Researcher: The target is the cell division protein DivIVA from Aeromicrobium: MTTVPTPLFSMVRWREGYKAEEVDVFLAEVQRALAGRLPDHALAERIRSAVFTPVRLRPGYDMQQVDDHLDELHLLASQGHPRT

The starting nanobody, numbered sequentially along its chain, is: DVQLVESGGGLVQAGGSLRLSCAASGFTGGFNLMYWGRQAPGKGREWVSGILRSNGLTAYASSVKGRFTISRDNAKNTLYLQMNNLKPEDTALYYCARDRIGASRGSTEYWGQGTQVTVSS

Predicted structure:
Amino acid sequence: MTTVPTPLFSMVRWREGYKAEEVDVFLAEVQRALAGRLPDHALAERIRSAVFTPVRLRPGYDMQQVDDHLDELHLLASQGHPRT
Amino acid sequence: DVQLVESGGGLVQAGGSLRLSCAASGFTGGFNLMYWGRQAPGKGREWVSGILRSNGLTAYASSVKGRFTISRDNAKNTLYLQMNNLKPEDTALYYCARDRIGASRGSTEYWGQGTQVTVSS
Repeated sequence: MTTVPTPLFSMVRWREGYKAEEVDVFLAEVQRALAGRLPDHALAERIRSAVFTPVRLRPGYDMQQVDDHLDELHLLASQGHPRT
Repeated sequence: DVQLVESGGGLVQAGGSLRLSCAASGFTGGFNLMYWGRQAPGKGREWVSGILRSNGLTAYASSVKGRFTISRDNAKNTLYLQMNNLKPEDTALYYCARDRIGASRGSTEYWGQGTQVTVSS
């Protein structure tokens, strides 16, 4: 059960963005792991350590939007999900 | 030079309150994730509470939820932890941290030196 929806990231072309495929794969993994109810500090560290390939002159996700979402996911992983 | 300096720790009786402060200097942007951690003698570090600088979203460890309140004052570049109904198990060195996640070259995290909180029975 997914508890945090992934936002619709803006695509950028004329500045560096994150390679969308890498972000999508990573966030799917995080969403699955966040289904746990207890604090998951290993997941929080994985989120903190995430690095995505920058791309330029082809579509990529807006880096600030992705980074902001990773901050939110880090907080959620650190806290854990309350029951119900 | 970036610096985080905690203050407000001390000795307090069980049931009492303390307010911790974390003054930041030298930060030039980013570092949206701000949090408090603590470490009791002989124990590992424990994440306590976090807040996003940008929108104020908060999160708490279950052991402190309802008793501790994190807040920030972006104009003063200061992070706070209001600790109420303190218990002996809250005794620890409390430290603040700032983190910038997901930069194209990886994350950067800074830590303060900590302020001691001791709760007597």

Modeller: Every structure and outcome here is computed, not measured.

Researcher: How does L33F+S107I, in CDR1 and CDR3, fare?

Modeller: It comes out far behind the start in the prediction. In the parent, L33 rests against target H74 and L75, while S107 hydrogen-bonds to the backbone of target R48. The new design cannot be placed reliably, so neither change can be singled out.

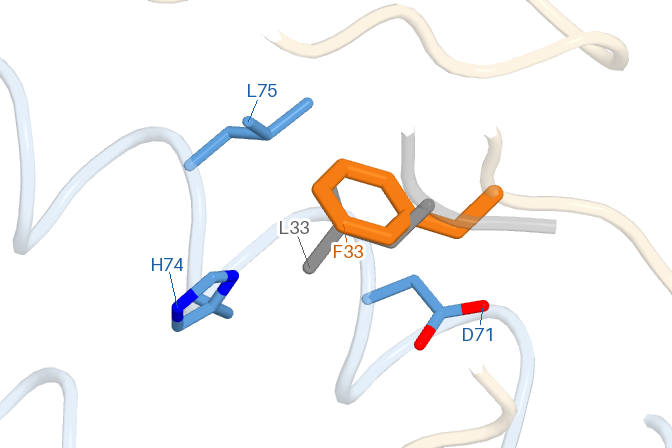
L33F beside target D71, H74 and L75, with the old side chain gray, the new orange and target residues blue. In every panel, a dashed line is a polar contact in that particular model; some don't hold up in repeat predictions, and the text doesn't count them.

Researcher: What about A103P in CDR3?

Modeller: It is superior by the score and becomes the parent. Alanine only grazes target Y18 and D67, whereas proline lies against Y18, A50, V51 and F52. Its ring probably covers more of this largely nonpolar patch.

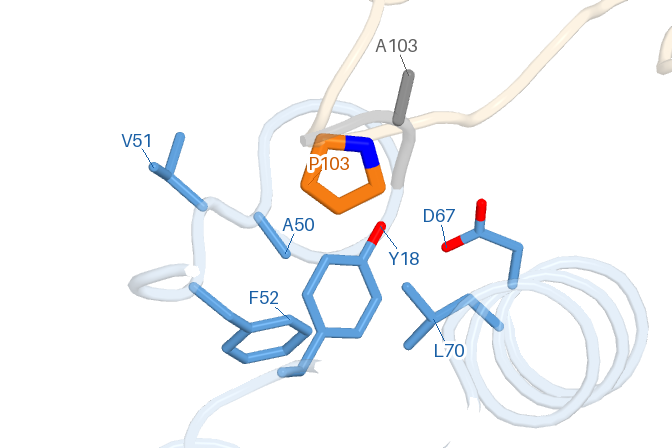
A103P among target Y18, A50, V51 and F52.

Researcher: And L57I+E109D, in CDR2 and CDR3?

Modeller: The pair is predicted to be strongly deleterious. The parent's L57 contacts target E72 and L75, and its E109 brushes target R48. Both changes are conservative, and there is no dependable pose to explain the drop.

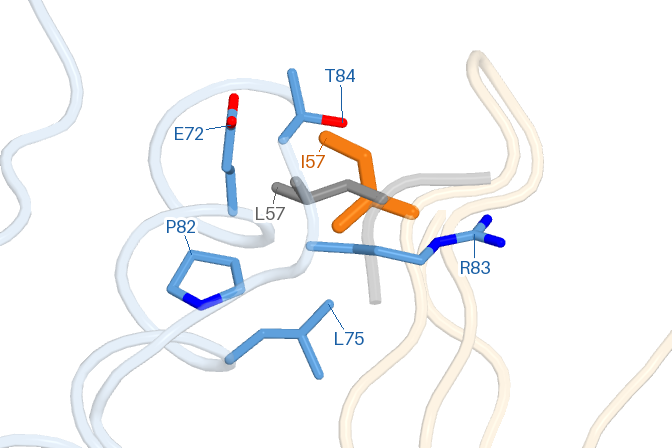
L57I with target E72 and L75.

Researcher: What does I101A do in CDR3?

Modeller: It is predicted to be about neutral, so the parent stays. Alanine gives up isoleucine's contacts with target R48, L70 and H74, and binder S107 loses its hydrogen bond. Binder E109 now leans on R48, perhaps compensating.

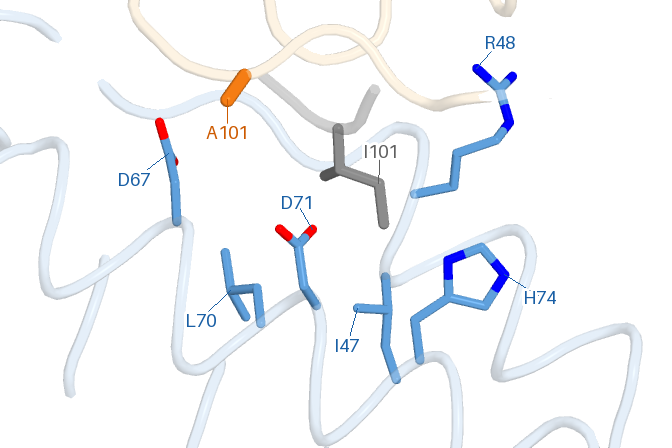
I101A near target R48, L70 and H74.

Researcher: How about T58S+A59T in CDR2?

Modeller: That design is inferior by the score. Position 58 makes no lasting contact either way, and T59 meets target L75 and Q79 as alanine does. However, binder Y60 loses its backbone hydrogen bond to Q79, possibly because the branched threonine alters the spacing.

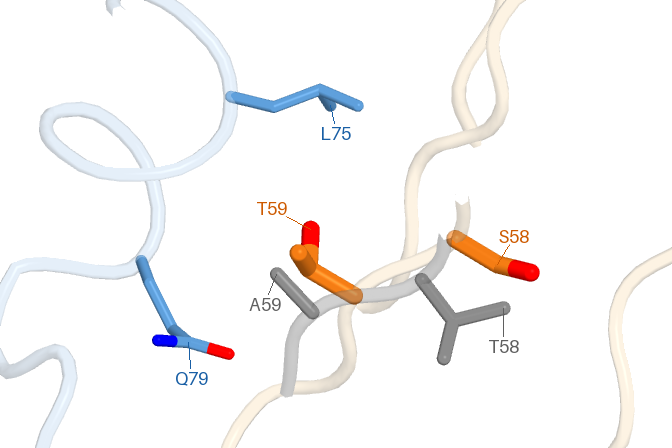
T58S+A59T beside target L75 and Q79.

Researcher: What happens with L57K, also in CDR2?

Modeller: It comes out roughly level and is not kept. Leucine's packing against target E72 and L75 gives way to a salt bridge with E72, apparently an even trade.

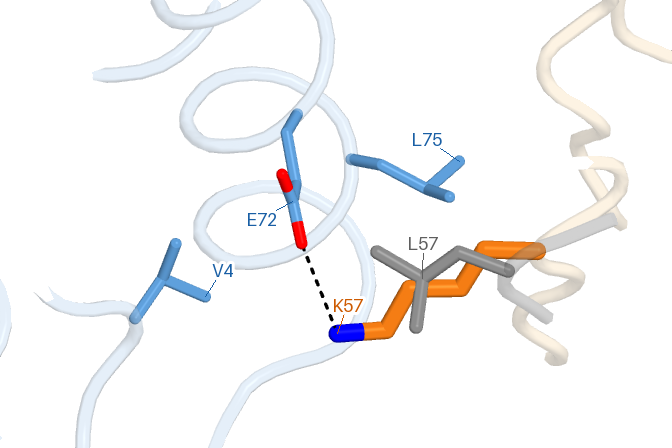
L57K with target V4, E72 and L75.

Researcher: And G102N+P103A in CDR3?

Modeller: This comes out ahead in the prediction and is carried forward. The restored A103 touches target Y18 and F52, and its backbone now hydrogen-bonds to Y18, D67 and the backbone of F52. N102, like the glycine, hardly reaches the target. Since the starting alanine lacks these bonds, the less flexible asparagine may help shape the loop.

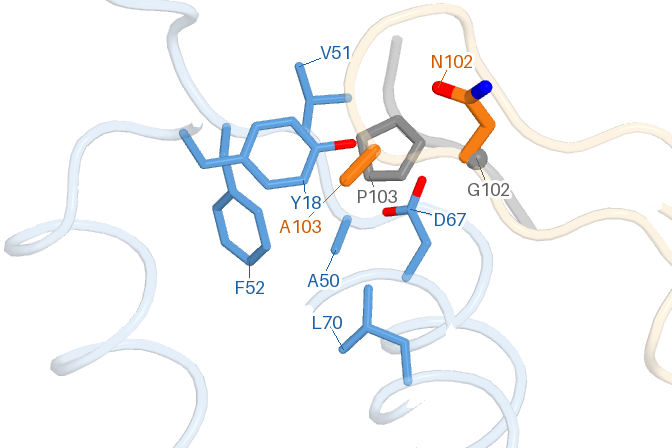
G102N+P103A near target Y18, A50, F52 and D67.

Researcher: What of I101W in the same loop?

Modeller: It is predicted to be deleterious. Tryptophan keeps target R48 and L70, adds I47 and D71, and hydrogen-bonds to D67. But it leaves H74, and binder S104 stops packing against target Y18 and M63. The bulky ring may gain contacts at the expense of the rest of the loop.

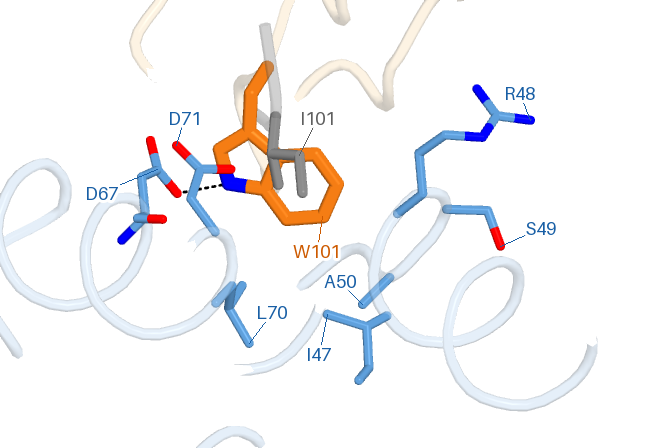
I101W among target I47, R48, D67, L70 and D71.

Researcher: How does A103R+S107G in CDR3 compare?

Modeller: It comes out behind in the prediction. Arginine adds salt bridges to target D67 and D71, but glycine loses serine's hold on target R48, and binder I101 loses its packing. The losses may outweigh the new charge pairs, though the two changes cannot be separated.

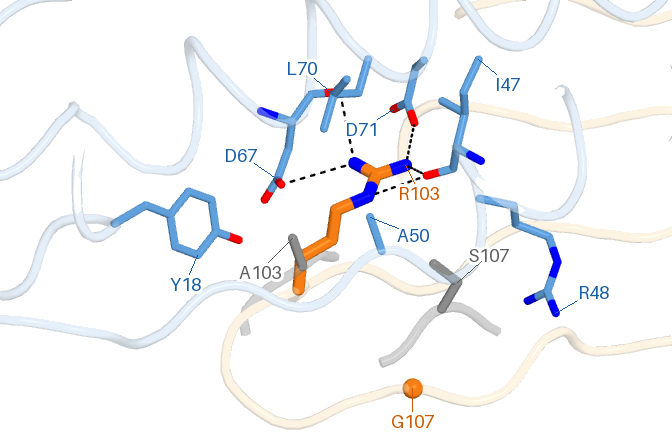
A103R+S107G with target Y18, R48, D67 and D71.

Researcher: And D99A+S104R, again in CDR3?

Modeller: The pair is predicted to be beneficial and gives the new parent. A99 forfeits a salt bridge with target R48. R104 retains serine's contacts with target Y18 and M63, while its longer, positive side chain reaches P54 and forms a salt bridge with E16. That plausibly drives the gain, but neither change appears alone.

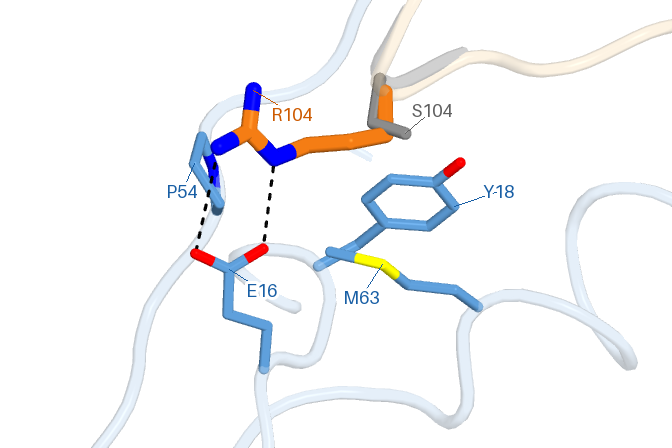
S104R among target E16, Y18, P54 and M63.

Researcher: What does G50V+A59L do in CDR2?

Modeller: It is far inferior by the score. V50 presses on target L75, which glycine only skims, while L59 keeps target Q79 but loses L75. The nanobody shifts, breaking its N32 hydrogen bond to target D71 and its W47 contact with target S78. This face seems to have little spare room.

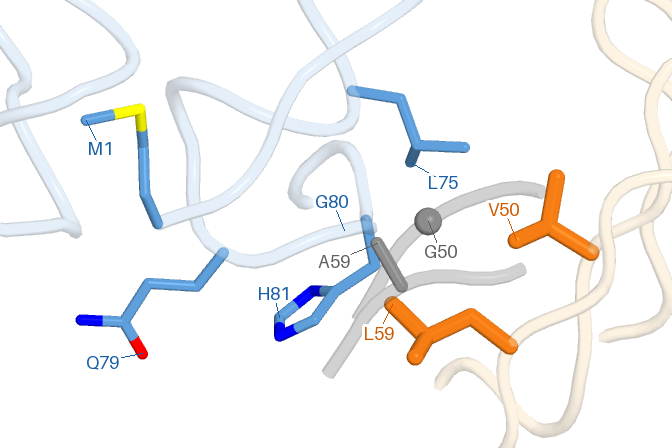
G50V+A59L near target L75 and Q79.

Researcher: What about R104V+S107Q in CDR3?

Modeller: It falls far behind in the prediction. Valine still touches target Y18 and P54, but loses M63, the E16 salt bridge and the backbone bond to Y18. Glutamine hydrogen-bonds to target R48, though no longer to its backbone. Either change could contribute.

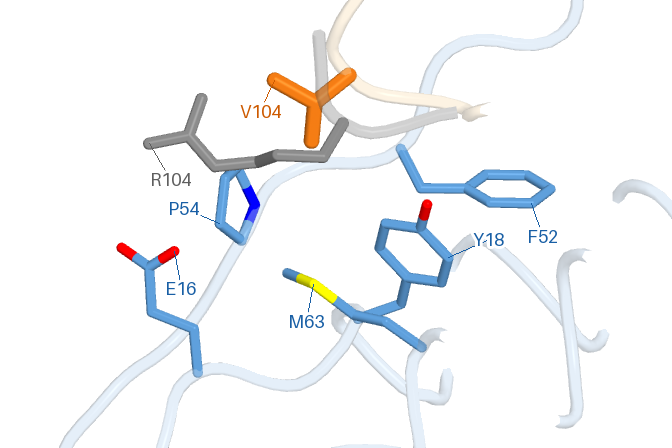
R104V with target E16, Y18, P54 and M63.

Researcher: And S107D+E109D in that loop?

Modeller: It is predicted to be strongly deleterious. D107 loses serine's hydrogen bond and packing at target R48, and position 109 still only brushes that arginine. Despite their complementary charge, neither aspartate forms a salt bridge, perhaps because they are poorly placed.

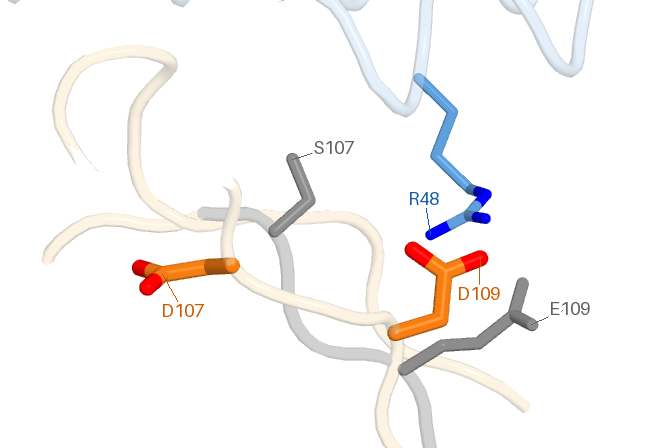
S107D+E109D beside target R48.

Researcher: How does A59L+A103D, in CDR2 and CDR3, fare?

Modeller: By the score, it is far inferior. L59 retains target L75 and Q79, but D103 abandons Y18, D67 and F52 for a salt bridge and backbone bond with target R48. The pose shifts, and binder N32 loses its bond to target D71. Both designs containing L59 shift, hinting at crowding, although target D67 may also repel the aspartate.

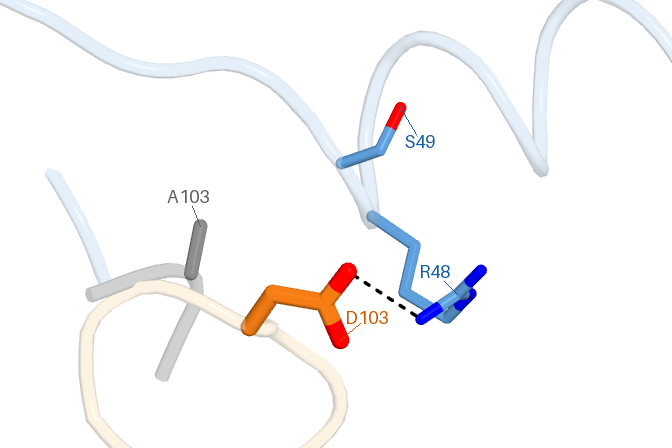
A103D near target R48 and S49, with the old binder laid onto the new pose.

Researcher: What about L52I+S107T, also in CDR2 and CDR3?

Modeller: It is about equal by the score, and the parent stands. I52 covers target D71, E72 and L75 as leucine does. Threonine, which shares serine's hydroxyl, preserves the hydrogen bond to the backbone of target R48.

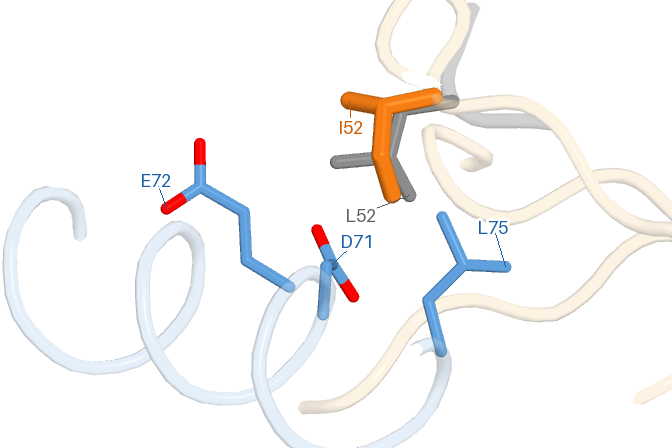
L52I with target D71, E72 and L75.

Researcher: And S107W in CDR3?

Modeller: It is predicted to be roughly neutral and is not adopted. Tryptophan loses the hydrogen bond but lies against target R48 and H74, while binder L33 leaves target H74 and L75. The new packing may offset these losses.

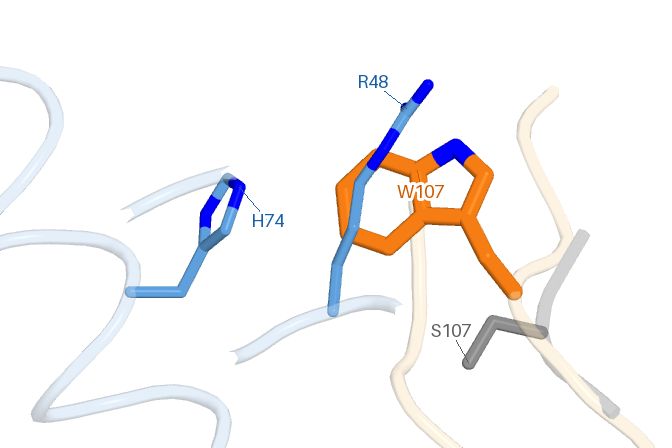
S107W beside target R48 and H74.

Researcher: Which design is best overall?

Modeller: The one carrying D99A+G102N+S104R: DVQLVESGGGLVQAGGSLRLSCAASGFTGGFNLMYWGRQAPGKGREWVSGILRSNGLTAYASSVKGRFTISRDNAKNTLYLQMNNLKPEDTALYYCARARINARRGSTEYWGQGTQVTVSS

It comes out far ahead of the start in the prediction, with moderate confidence in the modelled interface.

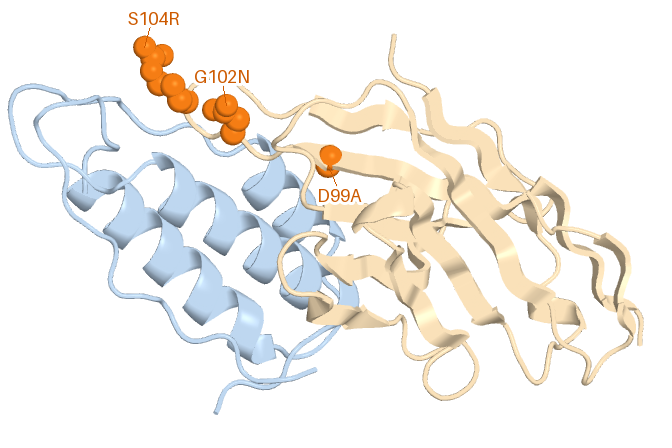
The final complex, with the target pale blue, the binder pale orange and the side chains of D99A+G102N+S104R as orange spheres.

Researcher: What does this target want from a binder?

Modeller: The predictions favor covering the target helix from D71 to Q79 with nonpolar side chains at binder L33, W47, L52, L57 and A59, supported by hydrogen bonds from N32, N55 and the Y60 backbone. Positions 50 and 59 appear best kept small, while 52 tolerates isoleucine and 57 lysine.

In CDR3, they favor N102 with A103, whose backbone bonds to target Y18, D67 and F52, and a long, positive residue at 104 facing target E16. Position 101 accepts isoleucine or alanine better than tryptophan. Against target R48, position 107 accepts serine, threonine or tryptophan, so its hydrogen bond seems replaceable.

The predictions disfavor designs with charged residues at 103, valine at 104, or isoleucine, glycine, glutamine or aspartate at 107, though each appears only alongside another change. Extra contacts and salt bridges do not reliably help when they displace existing ones.